Client: My target is a bacterial acylneuraminate cytidylyltransferase: MAIIGLVPARGGSKGIPGKNLVACGGQPLISHSIVAARDAARIDRVVVSTDDPGIADVARQWGAEVPFLRPERLSSDDAPMLGVVQHALEWLMSEGSNVDALVLLQPTSPLRRGCHIDAAVELFFRTKATSVVSVVEVPHRFHPISVLISDNGLLRPYLPHAPAVARRQDKPPVYARNGPAILVCAPATLISGSLYGDRCVAFPMSHRESVDVDDMEDLALADWLMQRQSS

The starting design is a 74-residue minibinder: MSDSDSSDDYFEFFDDVYERLEEDFGIGDGDSDIDDEDEVEEVLEEIAEEMAGDDEEERESILRKFIKLYFILR

Structure prediction before any mutation:
Amino acid sequence: MAIIGLVPARGGSKGIPGKNLVACGGQPLISHSIVAARDAARIDRVVVSTDDPGIADVARQWGAEVPFLRPERLSSDDAPMLGVVQHALEWLMSEGSNVDALVLLQPTSPLRRGCHIDAAVELFFRTKATSVVSVVEVPHRFHPISVLISDNGLLRPYLPHAPAVARRQDKPPVYARNGPAILVCAPATLISGSLYGDRCVAFPMSHRESVDVDDMEDLALADWLMQRQSS
Amino acid sequence: MSDSDSSDDYFEFFDDVYERLEEDFGIGDGDSDIDDEDEVEEVLEEIAEEMAGDDEEERESILRKFIKLYFILR
Repeated sequence: MAIIGLVPARGGSKGIPGKNLVACGGQPLISHSIVAARDAARIDRVVVSTDDPGIADVARQWGAEVPFLRPERLSSDDAPMLGVVQHALEWLMSEGSNVDALVLLQPTSPLRRGCHIDAAVELFFRTKATSVVSVVEVPHRFHPISVLISDNGLLRPYLPHAPAVARRQDKPPVYARNGPAILVCAPATLISGSLYGDRCVAFPMSHRESVDVDDMEDLALADWLMQRQSS
Repeated sequence: MSDSDSSDDYFEFFDDVYERLEEDFGIGDGDSDIDDEDEVEEVLEEIAEEMAGDDEEERESILRKFIKLYFILR
């Protein structure tokens, strides 16, 4: 029985050059996900999938395994994450690993910690889910009922039949994937061609824990939040 | 000089916003009495206008950051 933490980290990035290795909280961005996975009691192995030898070296220094380099066909900007995760699973199975769950941990969620990973894995087994995905509650101003679409400069509700005026208290809570910071995947579901399957269970996280790093402002915010934690 | 994009500039701004949120909403002392996001948003709009003066583009940038930080820190 093995629960595998998988950290996907390619060398190329559009927003921040070398994003996975830039400093955040005094250490490489990727290191926070590696440490979180190593701190998680339910994670047996931490594997980094990268095409970049420099990222591989840093990942090993932080205690992750890099048993392969990601194939070039899976390293482009438009390579689907499903393919990246399937490749890692296939490699692990070919080496004789009995994978019971694969936990996707994106480096761009540096505030997600080992305790969150453990809780998501527990939820996965307790509910017999095909996947568990971390989510964050959408603030009321961005609720789908309130969202408008511009059609040639004319505004109309994005959701058909949305009431013209919706009171805040009349809006049910809605959620967005927060990266996701955590995606627990069933191996059979991955083999069948889906990250999520038909029994996808939500793991709510706070807005703080859901900070996702795309640009320099996001990076600075994550860094700032980390410094306040260590006060 | 355009070095205002440095991490120190972001940190100074985040410190200022945190201080204001603590003063006006009690961020950091647990549960706030304000549960109504519309009320919070109205107060944040007033603070952003106060900080930006006549610059509407800066006001919208500040407001966006205040809203983001409020939900992160509450």

How does it sit?

Consultant: All structures and binding outcomes here are computed, not measured. Residues numbered above 100 are the target's; the others I mention are the binder's. Helix 1 lays Y10, F11, F14 and Y18 along the target helix carrying A220, L221 and W224. Helix 2 pairs E37 with R168 and E41 with R141. Helix 3 meets acidic E217 and D218 with basic side chains and sets F71 and I72 against H207.

Client: Y18 touches W224 and R228, I67 touches R141, and F71 rests on P139 and H207. What is the effect of Y18→R/I67→M/F71→E?

Consultant: Positive, and strongly so in the prediction, making this variant the baseline. R18 keeps W224, M67 grazes R141, and E71 stays against P139 and H207. Elsewhere, K65 gains a salt bridge to D215. Glutamate may suit the basic surroundings near R141, but no replacement can be credited alone.

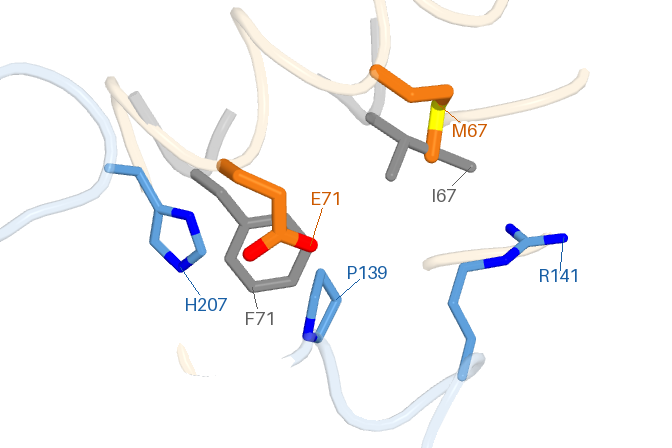
F71→E and I67→M near P139, R141 and H207, with old side chains gray, new ones orange and target residues blue. Here and below, any dashes link polar atoms that lie close in one sampled model; the text follows the consensus of the predictions, so the two can differ.

Client: F11 lies against D223, W224, Q227 and R228. Is F11→L a gain-of-affinity replacement?

Consultant: No, predicted affinity falls sharply. Leucine reaches only W224, though lost packing may not be the whole explanation.

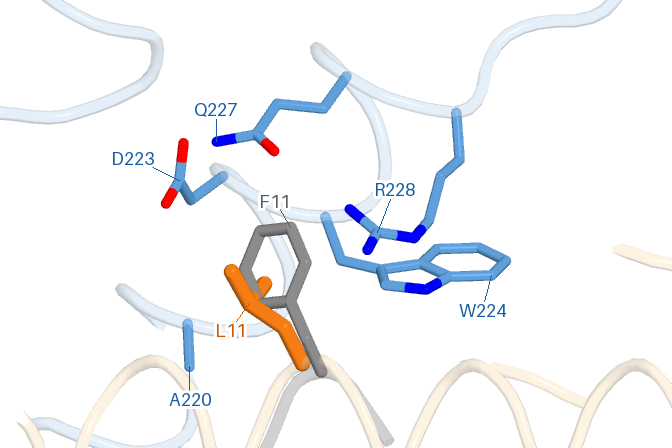
F11→L beside D223, W224, Q227 and R228.

Client: D15 bonds to W224 and R228, K65 pairs with D215 and D218, K68 with D218, and L69 touches L221 and W224. Following D15→Q/K65→R/K68→V/L69→F, how does the variant compare with the baseline?

Consultant: It is predicted to bind far worse, with no reliable placement. Removing the charges at 15 and 68 plausibly costs their salt bridges.

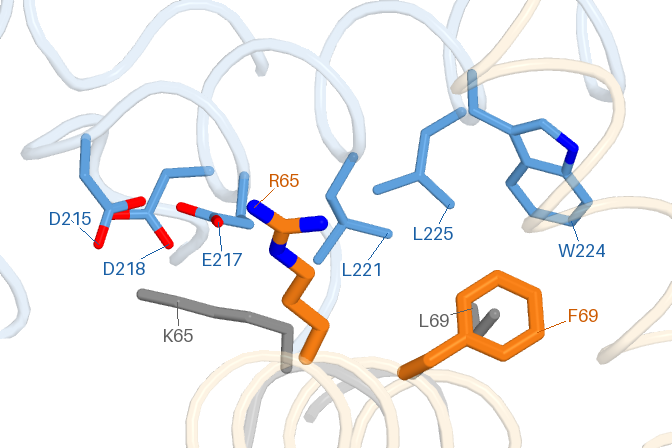
K65→R and L69→F laid onto the baseline pose, near D215, D218, L221 and W224.

Client: R18 and L69 touch W224, K65 meets the acidic patch around D218, and E71 touches P139 and H207. Does R18→L/K65→H/L69→H/E71→K hurt binding?

Consultant: Yes, predicted binding suffers badly, and the pose is uncertain. Histidine may replace neither lysine's charge nor leucine's hydrophobic packing, and the charge at 71 is reversed too.

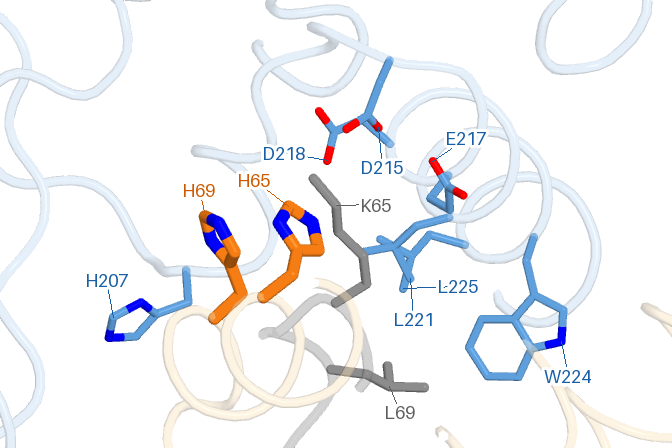
K65→H and L69→H laid onto the baseline pose, near D215, D218, L221 and W224.

Client: F14 nestles against A220, L221 and W224, R18 against W224, and E71 against P139 and H207. What is the effect of F14→S/R18→K/E71→D?

Consultant: Strongly negative in the prediction, with no trustworthy pose. Trading a ring for small, polar serine on a hydrophobic surface is a likely cause, though it is not isolated.

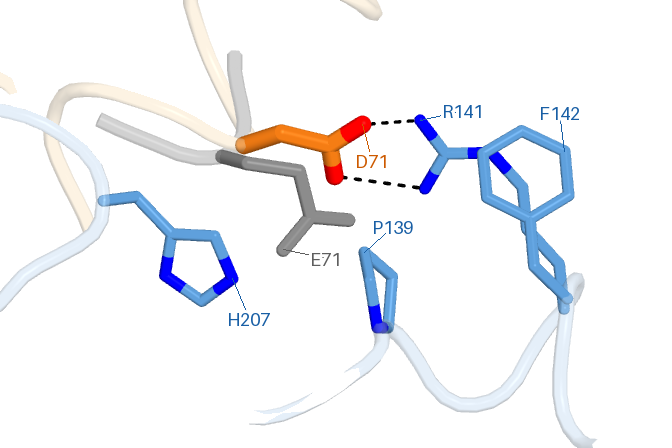
E71→D near P139, R141, F142 and H207.

Client: S7 has no lasting target contact. Does S7→M gain affinity?

Consultant: No, computed affinity drops. M7 reaches A220 and D223, but Y10 loses its hydrogen bond to E217 and K65 its bridge to D215. The added bulk may shift how the binder sits.

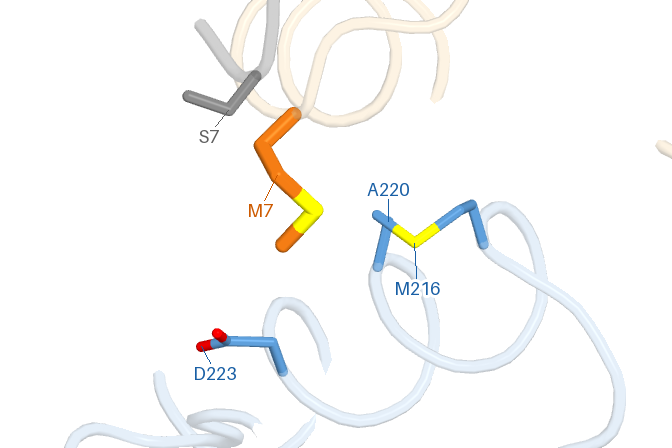
S7→M beside M216, A220 and D223.

Client: E37 touches H140, E41 has no steady partner, K65 meets the acidic patch, and I72 touches H207, R208 and L225. How does E37→Y/E41→Q/K65→R/I72→W compare with the baseline?

Consultant: Its expected binding is far worse, and its placement is unresolved. Tryptophan may be too large for the space I72 fills, but the other replacements could contribute.

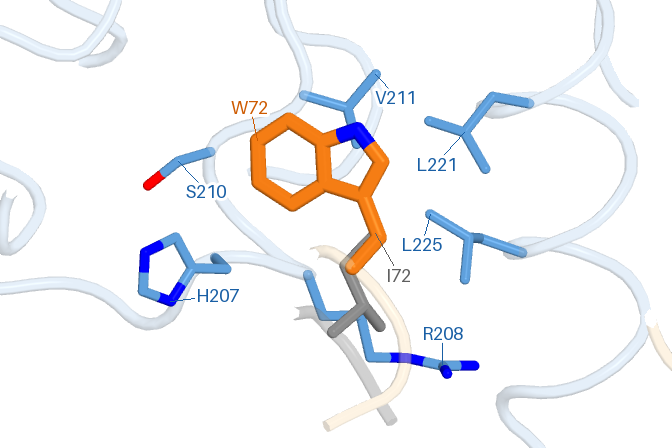
I72→W among H207, R208, V211 and L225.

Client: D8 and I34 lack steady contacts, while F11 covers W224 and its neighbors. Does D8→S/F11→A/I34→V hurt?

Consultant: No, predicted binding is essentially unchanged, and the baseline stays. A11 only brushes W224, and V34 brushes R168. So the ring is dispensable in this combination; the contacts don't explain why leucine fares so much worse.

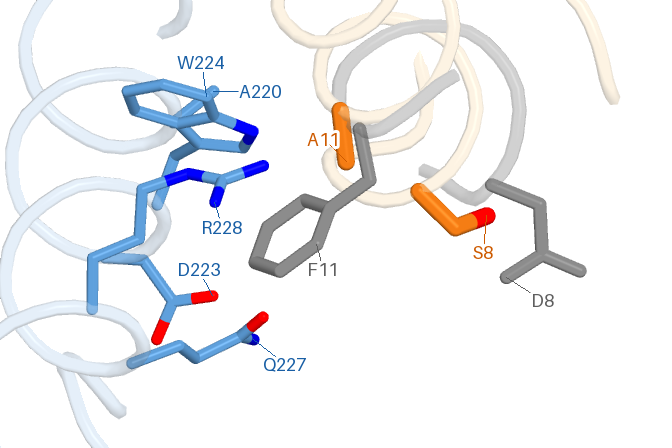
F11→A and D8→S near D223, W224, Q227 and R228.

Client: R18 touches W224, E37 touches H140, E41 is unengaged, and E71 meets P139 and H207. What does R18→L/E37→M/E41→P/E71→D do for binding?

Consultant: Harm, and by a large predicted margin. No dependable pose emerges. Proline may disrupt helix 2, and aspartate shortens the reach at 71.

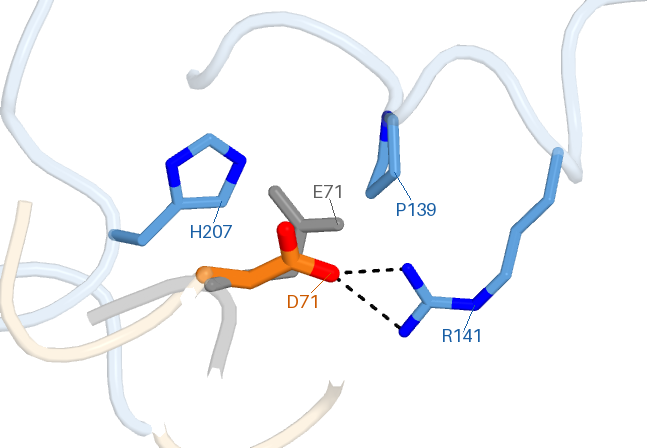
E71→D beside P139, R141 and H207.

Client: R18, E37 and E71 have those same partners, and L73 grazes Q229. Does R18→H/E37→G/E71→K/L73→E raise affinity?

Consultant: No, modelled affinity is much lower, with no clear pose. Glycine may loosen helix 2, and lysine at 71 may be unwelcome near R141.

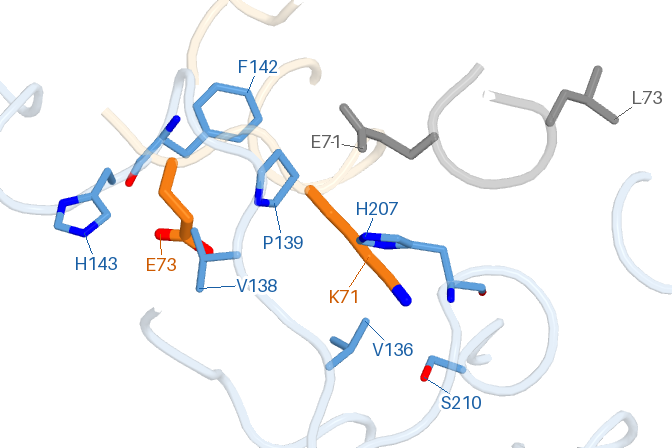
E71→K and L73→E laid onto the baseline pose, near P139, F142 and H207.

Client: E41 still has no steady partner. Following E41→Y alone, how does the binder compare?

Consultant: It is predicted to bind better, and becomes the baseline. Y41 lies against R141, M67 gains contact with F142, and R18 hydrogen-bonds to the R228 backbone. An aromatic ring can stack on arginine's flat, charged end, which may explain the gain.

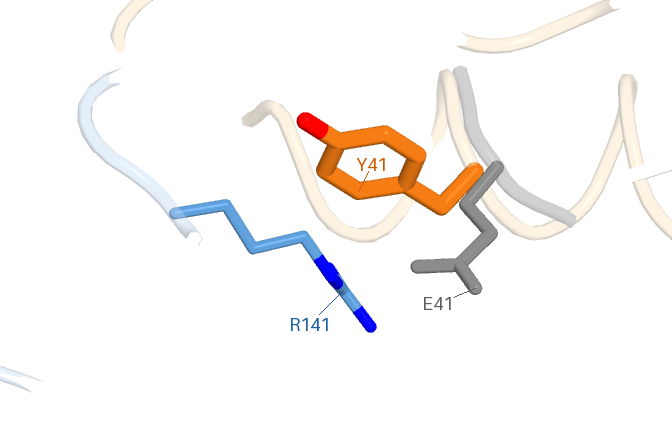
E41→Y beside R141.

Client: S7 and M51 lack steady contacts, F11 covers D223, W224, Q227 and R228, and I34 grazes R168. Does S7→M/F11→A/I34→V/M51→F hurt?

Consultant: No, it helps predicted binding, and all four replacements join the baseline. M7 settles against L219, A220 and D223, A11 skims W224 and R228, and S61 gains a hydrogen bond to E217. V34 and F51 have no steady target contact. Positions 7 and 11 are a helical turn apart, so alanine may make room for a methionine that hurts alongside F11. No variant isolates that pairing, however.

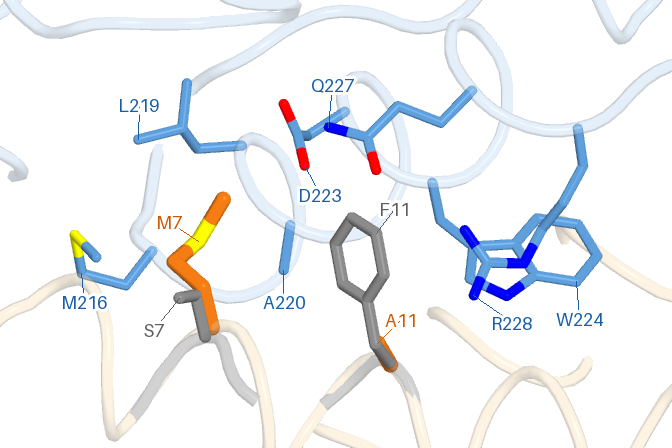
F11→A and S7→M near L219, A220, D223 and W224.

Client: Y10 touches E217 and A220, S61 bonds to E217, K65 bridges D215 and D218, and E71 meets P139 and H207. What is the effect of Y10→I/S61→N/K65→R/E71→H?

Consultant: Very negative, as computed. I10 keeps only A220, N61 disengages, and R65 pairs with E217 instead, while H71 retains its neighbors. The rearranged network at the acidic patch is a likely cost.

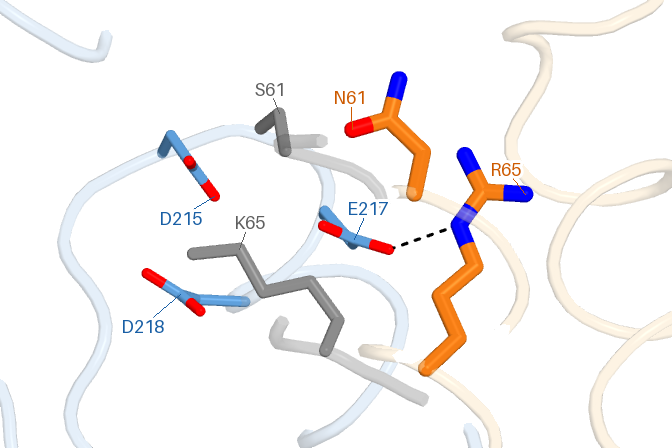
K65→R and S61→N beside D215, E217 and D218.

Client: R74 sits near R168, another positive charge. Is R74→K a gain-of-affinity replacement?

Consultant: No, predicted affinity is about the same, so R74 stays. E37 loses its bridge to R168, and lysine presumably leaves the repulsion unrelieved.

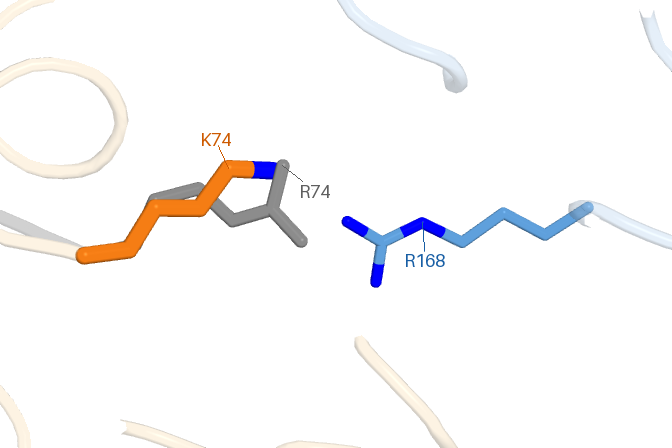
R74→K near R168.

Client: M7 touches L219, A220 and D223, A11 skims W224, and E71 and I72 both meet H207. How does M7→V/A11→M/E71→I/I72→N compare with the baseline?

Consultant: It is expected to bind far worse, without a credible pose. Polar asparagine may forfeit I72's packing, and moving bulk from 7 to 11 may spoil the fit of helix 1.

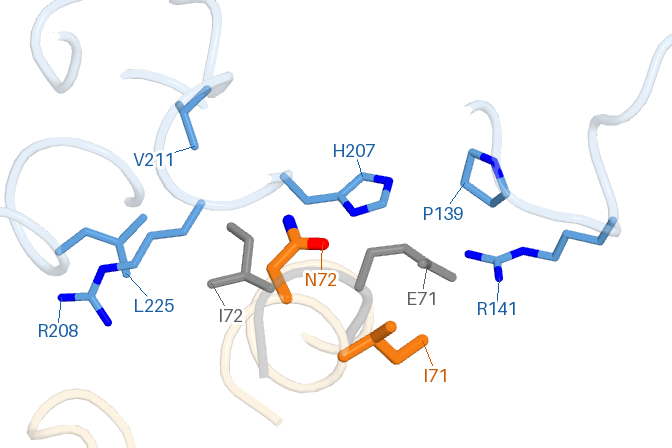
I72→N and E71→I near P139, H207, R208 and L225.

Client: D8 has no regular partner on the target. Does D8→A hurt binding?

Consultant: No, modelled binding hardly changes, and D8 is kept. Alanine makes no steady contact either, probably because this position lies outside the interface.

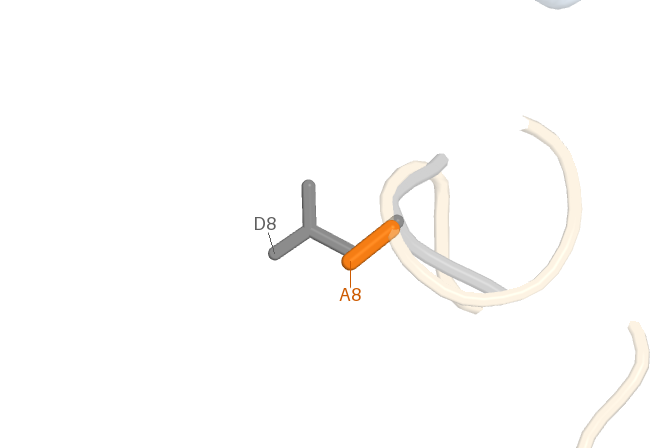
D8→A, with no target residue close enough to draw.

Client: Which design comes out best?

Consultant: The one carrying S7→M/F11→A/Y18→R/I34→V/E41→Y/M51→F/I67→M/F71→E. It has a confidently modelled interface and is predicted to bind far better than the start: MSDSDSMDDYAEFFDDVRERLEEDFGIGDGDSDVDDEDEVYEVLEEIAEEFAGDDEEERESILRKFMKLYEILR

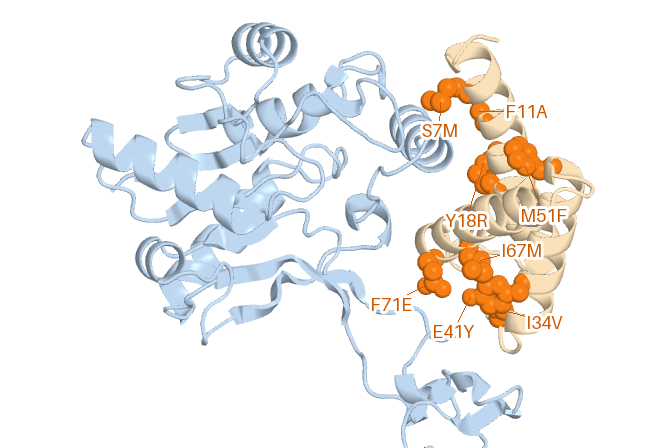
The final complex, target pale blue and binder pale orange, with side chains that differ from the start as orange spheres.

Client: What does this target want from a binder?

Consultant: The predictions favor hydrophobic side chains along the target helix from L219 to L225: F14, L69, I72, and M7 when accompanied by a small A11. Around them, they favor complementary charges, with K65 and K68 at the D215 and D218 patch, D15 at R228 and E37 at R168. They also favor tyrosine at 41 against R141, the only gain traced to a single replacement, and glutamate at 71 beside P139 and H207.

They disfavor leucine at 11, and methionine at 7 alongside F11. Every variant replacing K65 or E71 is predicted to bind far worse, even when the charge is kept. Those always include other replacements, so keeping both is prudent rather than proven necessary.